The target was a redoxin domain-containing protein from Paraburkholderia, or possibly one domain of it: MQALAPRDGKPLVINLWATWCAPCQAEMPVLASAQARYPGLNLVFVNQGERRDTVDAFIKALNLRIANSLFDPELSVAKATETTAYPTTLFYDAS

The starting design was a minibinder of 73 residues: MKKPLGRLIVKEIEPSISKMSDEERKEFIRKLRESDGGEISMYIDYDSLSEEELKAALELLIAAIEVLIERNQ

Backbone model:
């Protein structure tokens, strides 16, 4: 599994989402705003099981500006975190 | 190899934050603030939410992020 964020002393929030997940649409603008407001936070969006072009088009359609938009087409992150439903938000202390 | 610090699950919180009473939401935030470390997972069951319940769930999500930032400074 790839590193989702640097080990830089910042807390980490991971949002596991998919484009077919309508509630994910409700969360993403709110999370994007939090990402912009809190530079001391590593907030990472990890798409589950989809192709880059599908995800990029979806984000563009929502007119979102997000950093740390990652792709997990093989569901490695969901498996490693035992996540079975979307959206799921995982909270990690800085350490 | 050393990944035991990656996850903490808050056992006394309902499976879906969106169906919590105001009292339960306050308890979730208190437990998050007082956690002695690790990962805390949040799942929001949006399937049957009213607009008001959705707003409360989103507000709680942000409150949790703010608590996480606060406890790590």

The site spanned helices and strands of the target. The binder's second helix laid leucines and isoleucines across a largely nonpolar surface that included target Val30, Leu31, Tyr38 and Phe91, and it ended in polar contacts with target Asp93. Binding was never measured, and every structure and effect described here came from a structure prediction model. Each step mutated the binder and was compared with the baseline, the best design up to that point.

The first step changed isoleucine 40 to tyrosine and tyrosine 46 to lysine. Ile40, in the second strand, had no steady target contact, while Tyr46, in a loop, rested on target Pro23 and Glu27 and hydrogen-bonded to the latter. The variant underperformed in silico. The binder shifted, with Tyr40 pairing its backbone with target Phe91 and Lys46 only grazing target Pro23. Losing the Tyr46 contacts may have outweighed the gains.

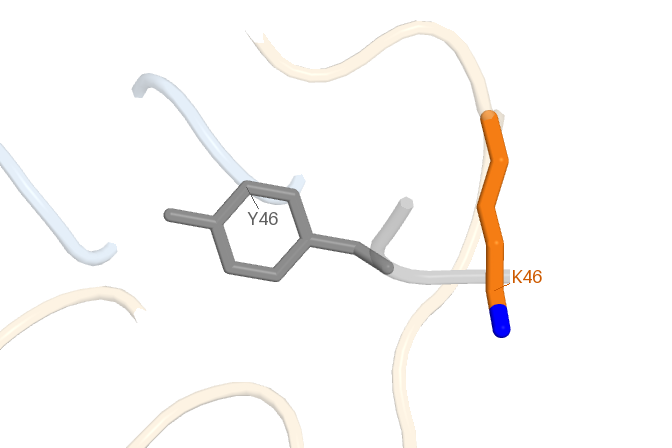
Tyrosine 46 to lysine is shown with the old binder laid onto the new pose, the old side chain gray and the new orange; target residues, blue in close-ups, were too distant to draw. Dashes in these pictures mark polar contacts in a single prediction; the text follows the consensus of the predictions, so the two can differ.

The second step changed arginine 71 to isoleucine and asparagine 72 to phenylalanine at the end of the second helix. Arg71 had formed a salt bridge with target Asp93, and Asn72 had touched target Pro11 and hydrogen-bonded to Asp93 and the Ala94 backbone. The pair was predicted to be very harmful. No reliable pose emerged, though neither nonpolar side chain could have supplied those polar bonds.

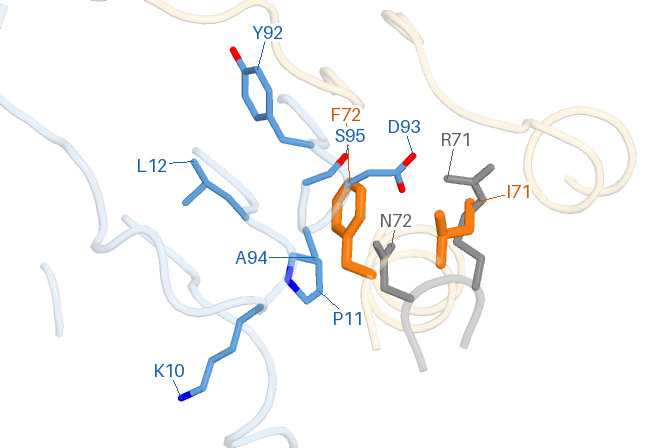
Arginine 71 to isoleucine and asparagine 72 to phenylalanine are laid onto the earlier pose, near target Pro11, Asp93 and Ala94.

In the first strand, the third step changed leucine 5 to isoleucine, glycine 6 to alanine and leucine 8 to methionine. None of the three had held a steady target contact. This design outperformed the start in silico and became the baseline. Ile5 and Ala6 made backbone hydrogen bonds with target Phe91, Met8 did so with target Thr89, and all three lay against Phe91. Together they probably favored an extended strand able to pair with the target's own.

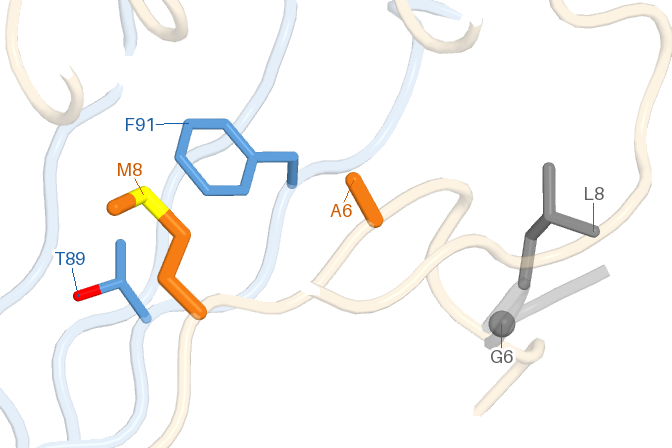
Leucine 8 to methionine and glycine 6 to alanine appear beside target Thr89 and Phe91, with the old binder laid onto the new pose.

Next came isoleucine 9 to valine and isoleucine 40 to valine. Ile9 had only brushed target Ala85, Pro87 and Thr88, and Ile40 had no lasting contact. The mutations were predicted to be helpful and were both kept. Val9 settled against target Thr88, while Val40 stayed off the interface. The shorter side chain may have fitted better beside the paired strands, although neither mutation was tested alone.

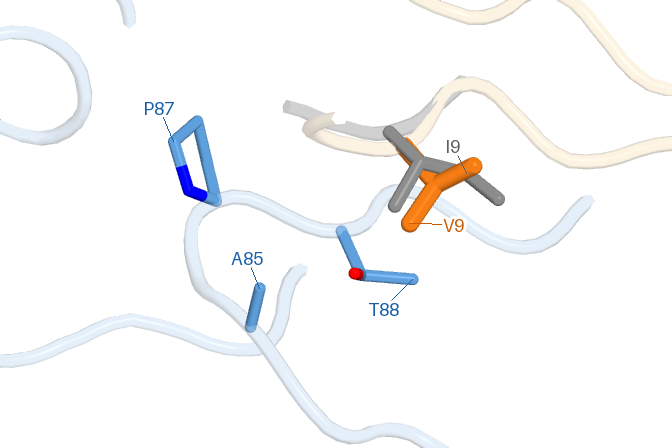
Isoleucine 9 to valine is shown with target Ala85, Pro87 and Thr88.

The fifth step combined proline 4 to methionine, alanine 6 to phenylalanine and asparagine 72 to methionine. Pro4 had lain on target Leu90 and Tyr92, Ala6 on target Phe91, and Asn72 had bonded to target Asp93 and Ala94. In silico, the combination underperformed badly. Met4 and Phe6 kept the same partners, but Met72 retained only target Pro11. The lost hydrogen bonds were a plausible cost, as was extra bulk at position 6.

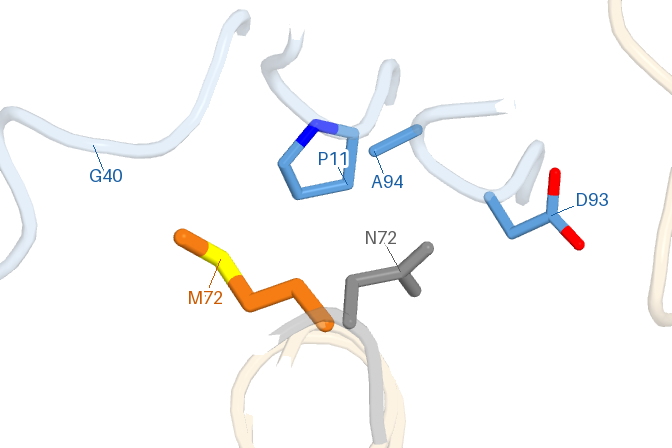
Asparagine 72 to methionine is shown with target Pro11, Gly40, Asp93 and Ala94.

The sixth step changed lysine 2 to glutamate, lysine 3 to arginine and arginine 71 to glutamate. Lys2 had touched target Tyr92 and bonded to the Asp93 backbone, Lys3 had grazed Tyr92, and Arg71 had paired with Asp93. The predicted harm was large. Arg3 gained a salt bridge with target Glu82 and Glu2 a backbone hydrogen bond to Tyr92, but Glu71 left the interface and binder Asn72 lost its bond to Asp93. That aspartate probably repelled the added carboxylates.

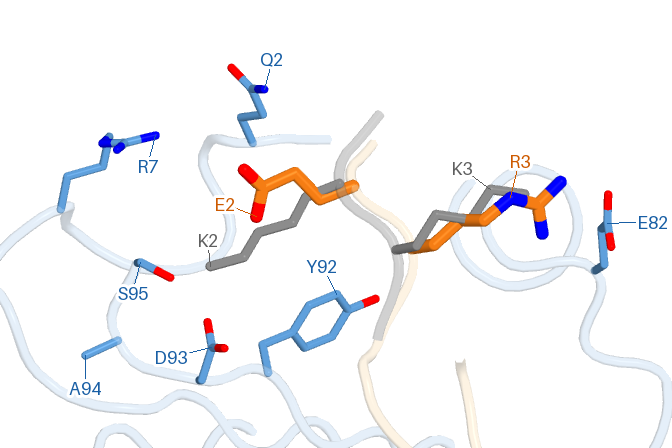
Lysine 2 to glutamate and lysine 3 to arginine appear near target Arg7, Glu82, Tyr92 and Asp93.

Serine 35 to histidine altered a loop residue with no steady target contact. It was predicted to be harmless but brought no gain, so the baseline stood. His35 also stayed off the target, which probably explained the indifference.

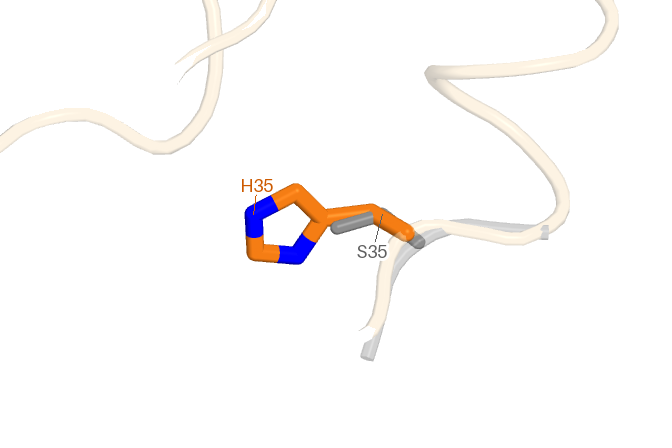
Serine 35 to histidine is shown with no target residue near enough to draw.

Glutamate 12 to phenylalanine replaced a loop residue that had skimmed target Ala85. The mutant underperformed in silico. Phe12 found no steady partner, and binder Val9, Val10 and Leu58 lost contact with target Thr88, Ala85 and Val30, respectively. The ring may have disturbed the adjoining strand while offering nothing in return.

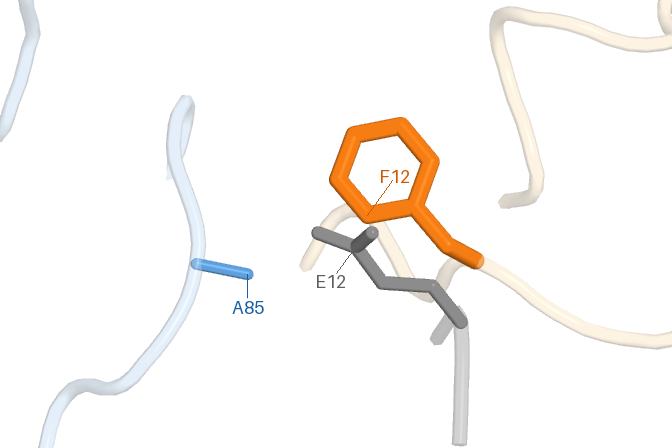
Glutamate 12 to phenylalanine is shown beside target Ala85.

The ninth step changed alanine 64 to phenylalanine, where the second helix met target Phe91. This was predicted to be harmful. Phe64 touched the same residue and reached no other, suggesting that alanine already filled the available space.

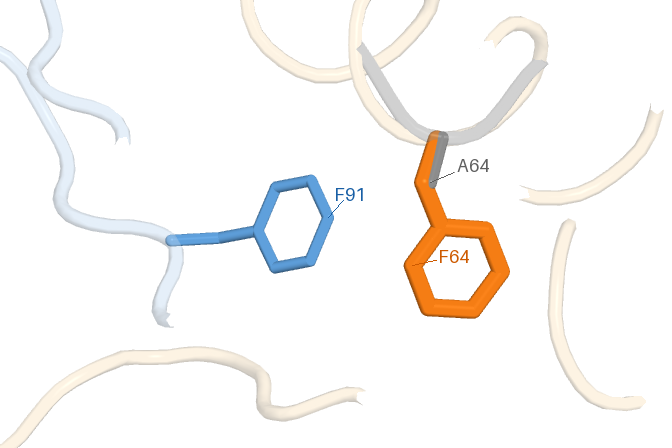
Alanine 64 to phenylalanine is shown beside target Phe91.

The tenth step joined lysine 2 to aspartate, lysine 3 to glutamate and asparagine 72 to leucine. The lysines had lain near target Tyr92, and both Lys2 and Asn72 had hydrogen-bonded to target Asp93. The design underperformed by a wide margin in silico. Both acids merely brushed Tyr92, and Leu72 kept only target Pro11. Lost hydrogen bonds and negative charge near Asp93 could each have contributed.

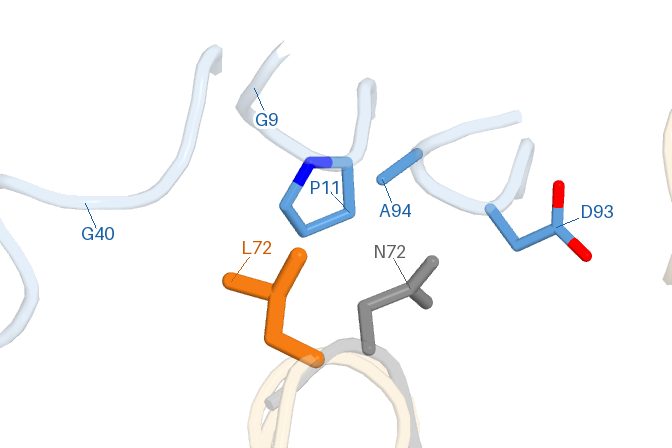
Asparagine 72 to leucine is shown with target Gly9, Pro11, Gly40, Asp93 and Ala94.

Isoleucine 17 to lysine changed a loop residue without a steady partner on the target. The mutant outperformed the baseline in silico and replaced it. Lys17 made no steady contact either, and binder Tyr46 lost its hydrogen bond to target Glu27, so the interface did not explain the gain. A charged side chain may simply have suited a position open to water.

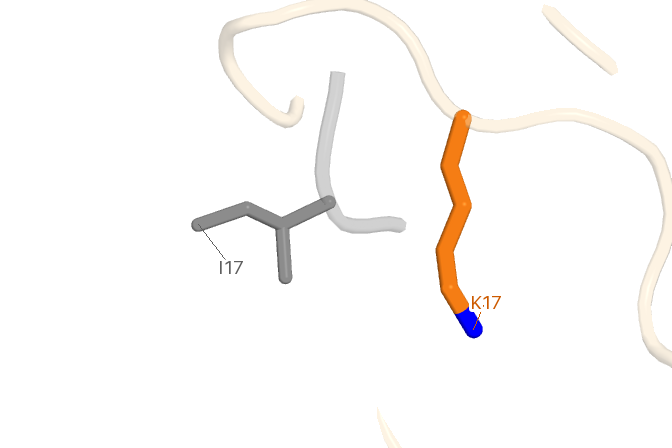
Isoleucine 17 to lysine is shown with the old binder laid onto the new pose and no target residue in range.

The twelfth step changed alanine 6 to isoleucine, at a strand position that touched target Phe91 and paired with its backbone. The mutation was predicted to be strongly harmful. Ile6 preserved both interactions, leaving no obvious cause among the contacts. Crowding was a possibility, consistent with the earlier variant carrying Phe6.

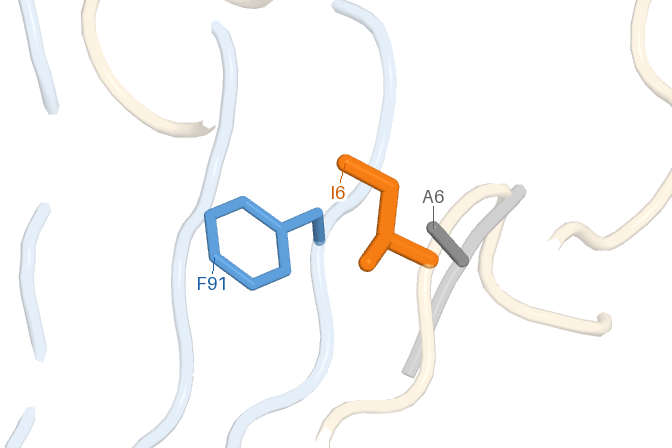
Alanine 6 to isoleucine is shown beside target Phe91.

Isoleucine 5 to tyrosine altered the neighboring residue, which had paired with the backbone of target Phe91 and touched target Asp93. It underperformed severely in silico. Tyr5 kept those contacts and also leaned on Phe91, while binder Met8 lost its packing there. The larger ring may have changed how the strand was seated.

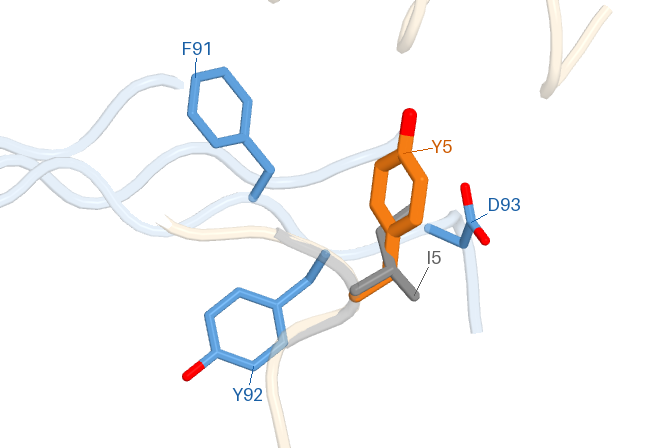
Isoleucine 5 to tyrosine is shown with target Phe91, Tyr92 and Asp93.

The fourteenth step changed lysine 2 to arginine, proline 4 to threonine and leucine 61 to isoleucine. Lys2 and Pro4 had both rested on target Tyr92, and Leu61 had reached from the helix to target Glu27, Leu31 and Thr89. The set was predicted to be very harmful. Arg2 traded a bond to the target backbone at Asp93 for one at Lys10, and Thr4 bonded to Tyr92, but Ile61 kept only Glu27. Branching nearer the backbone may have spoiled that nonpolar fit, though the other mutations could have shared the blame.

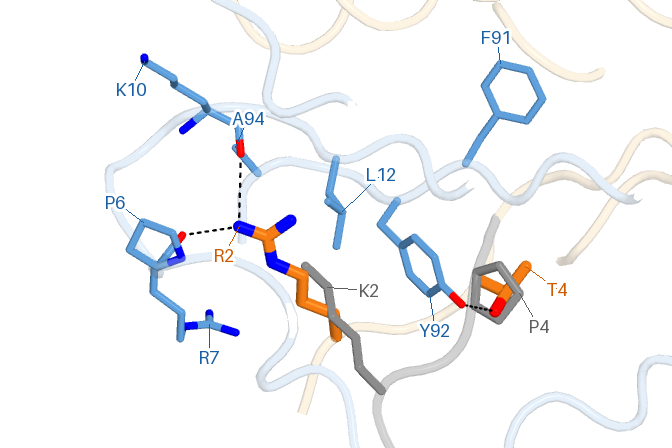
Lysine 2 to arginine and proline 4 to threonine appear near target Arg7, Lys10, Leu12 and Tyr92.

Glutamate 12 to proline replaced a loop residue that by then had no steady target contact. In silico it underperformed the baseline. Pro12 made no contact either, so the cause was unclear. Since phenylalanine had fared similarly, this loop may have preferred a polar side chain.

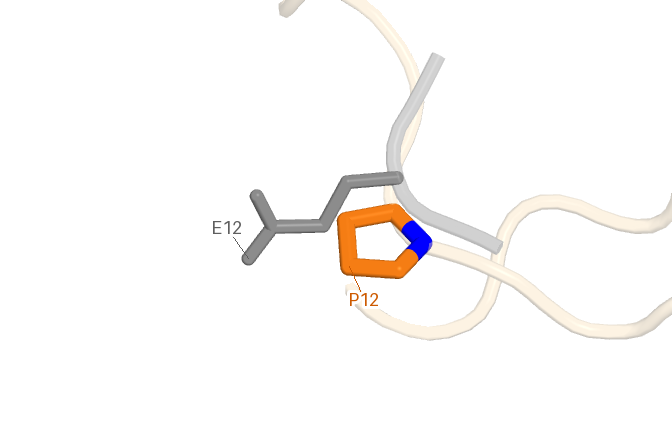
Glutamate 12 to proline is shown with no target residue close enough to draw.

Leucine 68 to histidine changed a helix residue seated against target Pro11 and Phe91. The mutation was predicted to be highly harmful. His68 kept both partners, touched target Tyr92 and hydrogen-bonded to the target backbone at Leu12 and Tyr92. Those bonds probably failed to repay the cost of burying a polar ring in a nonpolar patch.

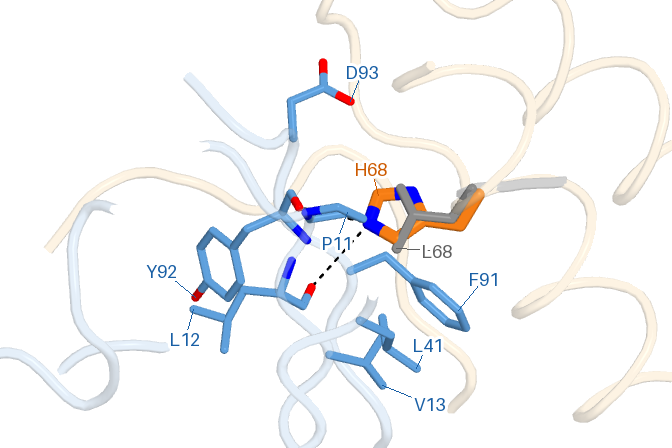
Leucine 68 to histidine is shown among target Pro11, Leu12, Phe91 and Tyr92.

The best design came from the eleventh step and far outperformed the start in silico. It carried Ile5, Ala6, Met8, Val9, Lys17 and Val40: MKKPIARMVVKEIEPSKSKMSDEERKEFIRKLRESDGGEVSMYIDYDSLSEEELKAALELLIAAIEVLIERNQ

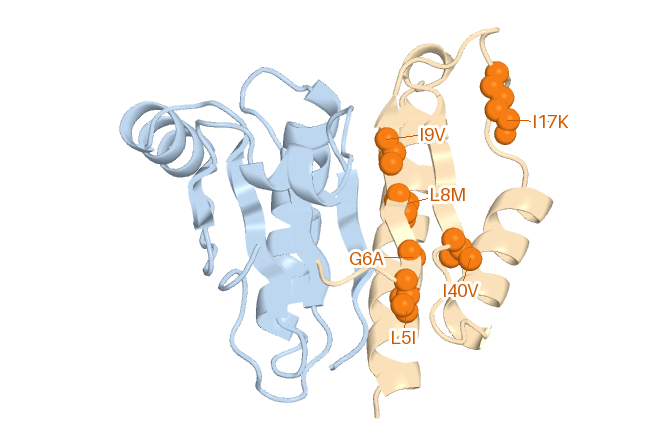
The final complex shows the target in pale blue and the binder in pale orange, with side chains that differ from the start as orange spheres.

The predictions favored a binder that held this target with both a strand and a helix, in a confidently modelled interface. Binder residues 5 to 10 paired with the target backbone at Pro87, Thr89 and Phe91, and did best with isoleucine at 5, a small alanine at 6, and methionine and valine at 8 and 9, the last two tested only in combinations. On the helix, the favored pattern was leucine at 61 and 68 and alanine at 64, facing the nonpolar surface around target Leu31 and Phe91. Binder Tyr46 covered target Pro23, while binder Lys2, Arg71 and Asn72 supplied hydrogen bonds and a salt bridge to target Asp93. Away from the interface, charged residues were preferred at loop positions 12 and 17. The predictions disfavored added bulk at 5, 6 and 64, a polar ring at 68, and combinations that replaced the partners of Asp93 with acidic or nonpolar side chains.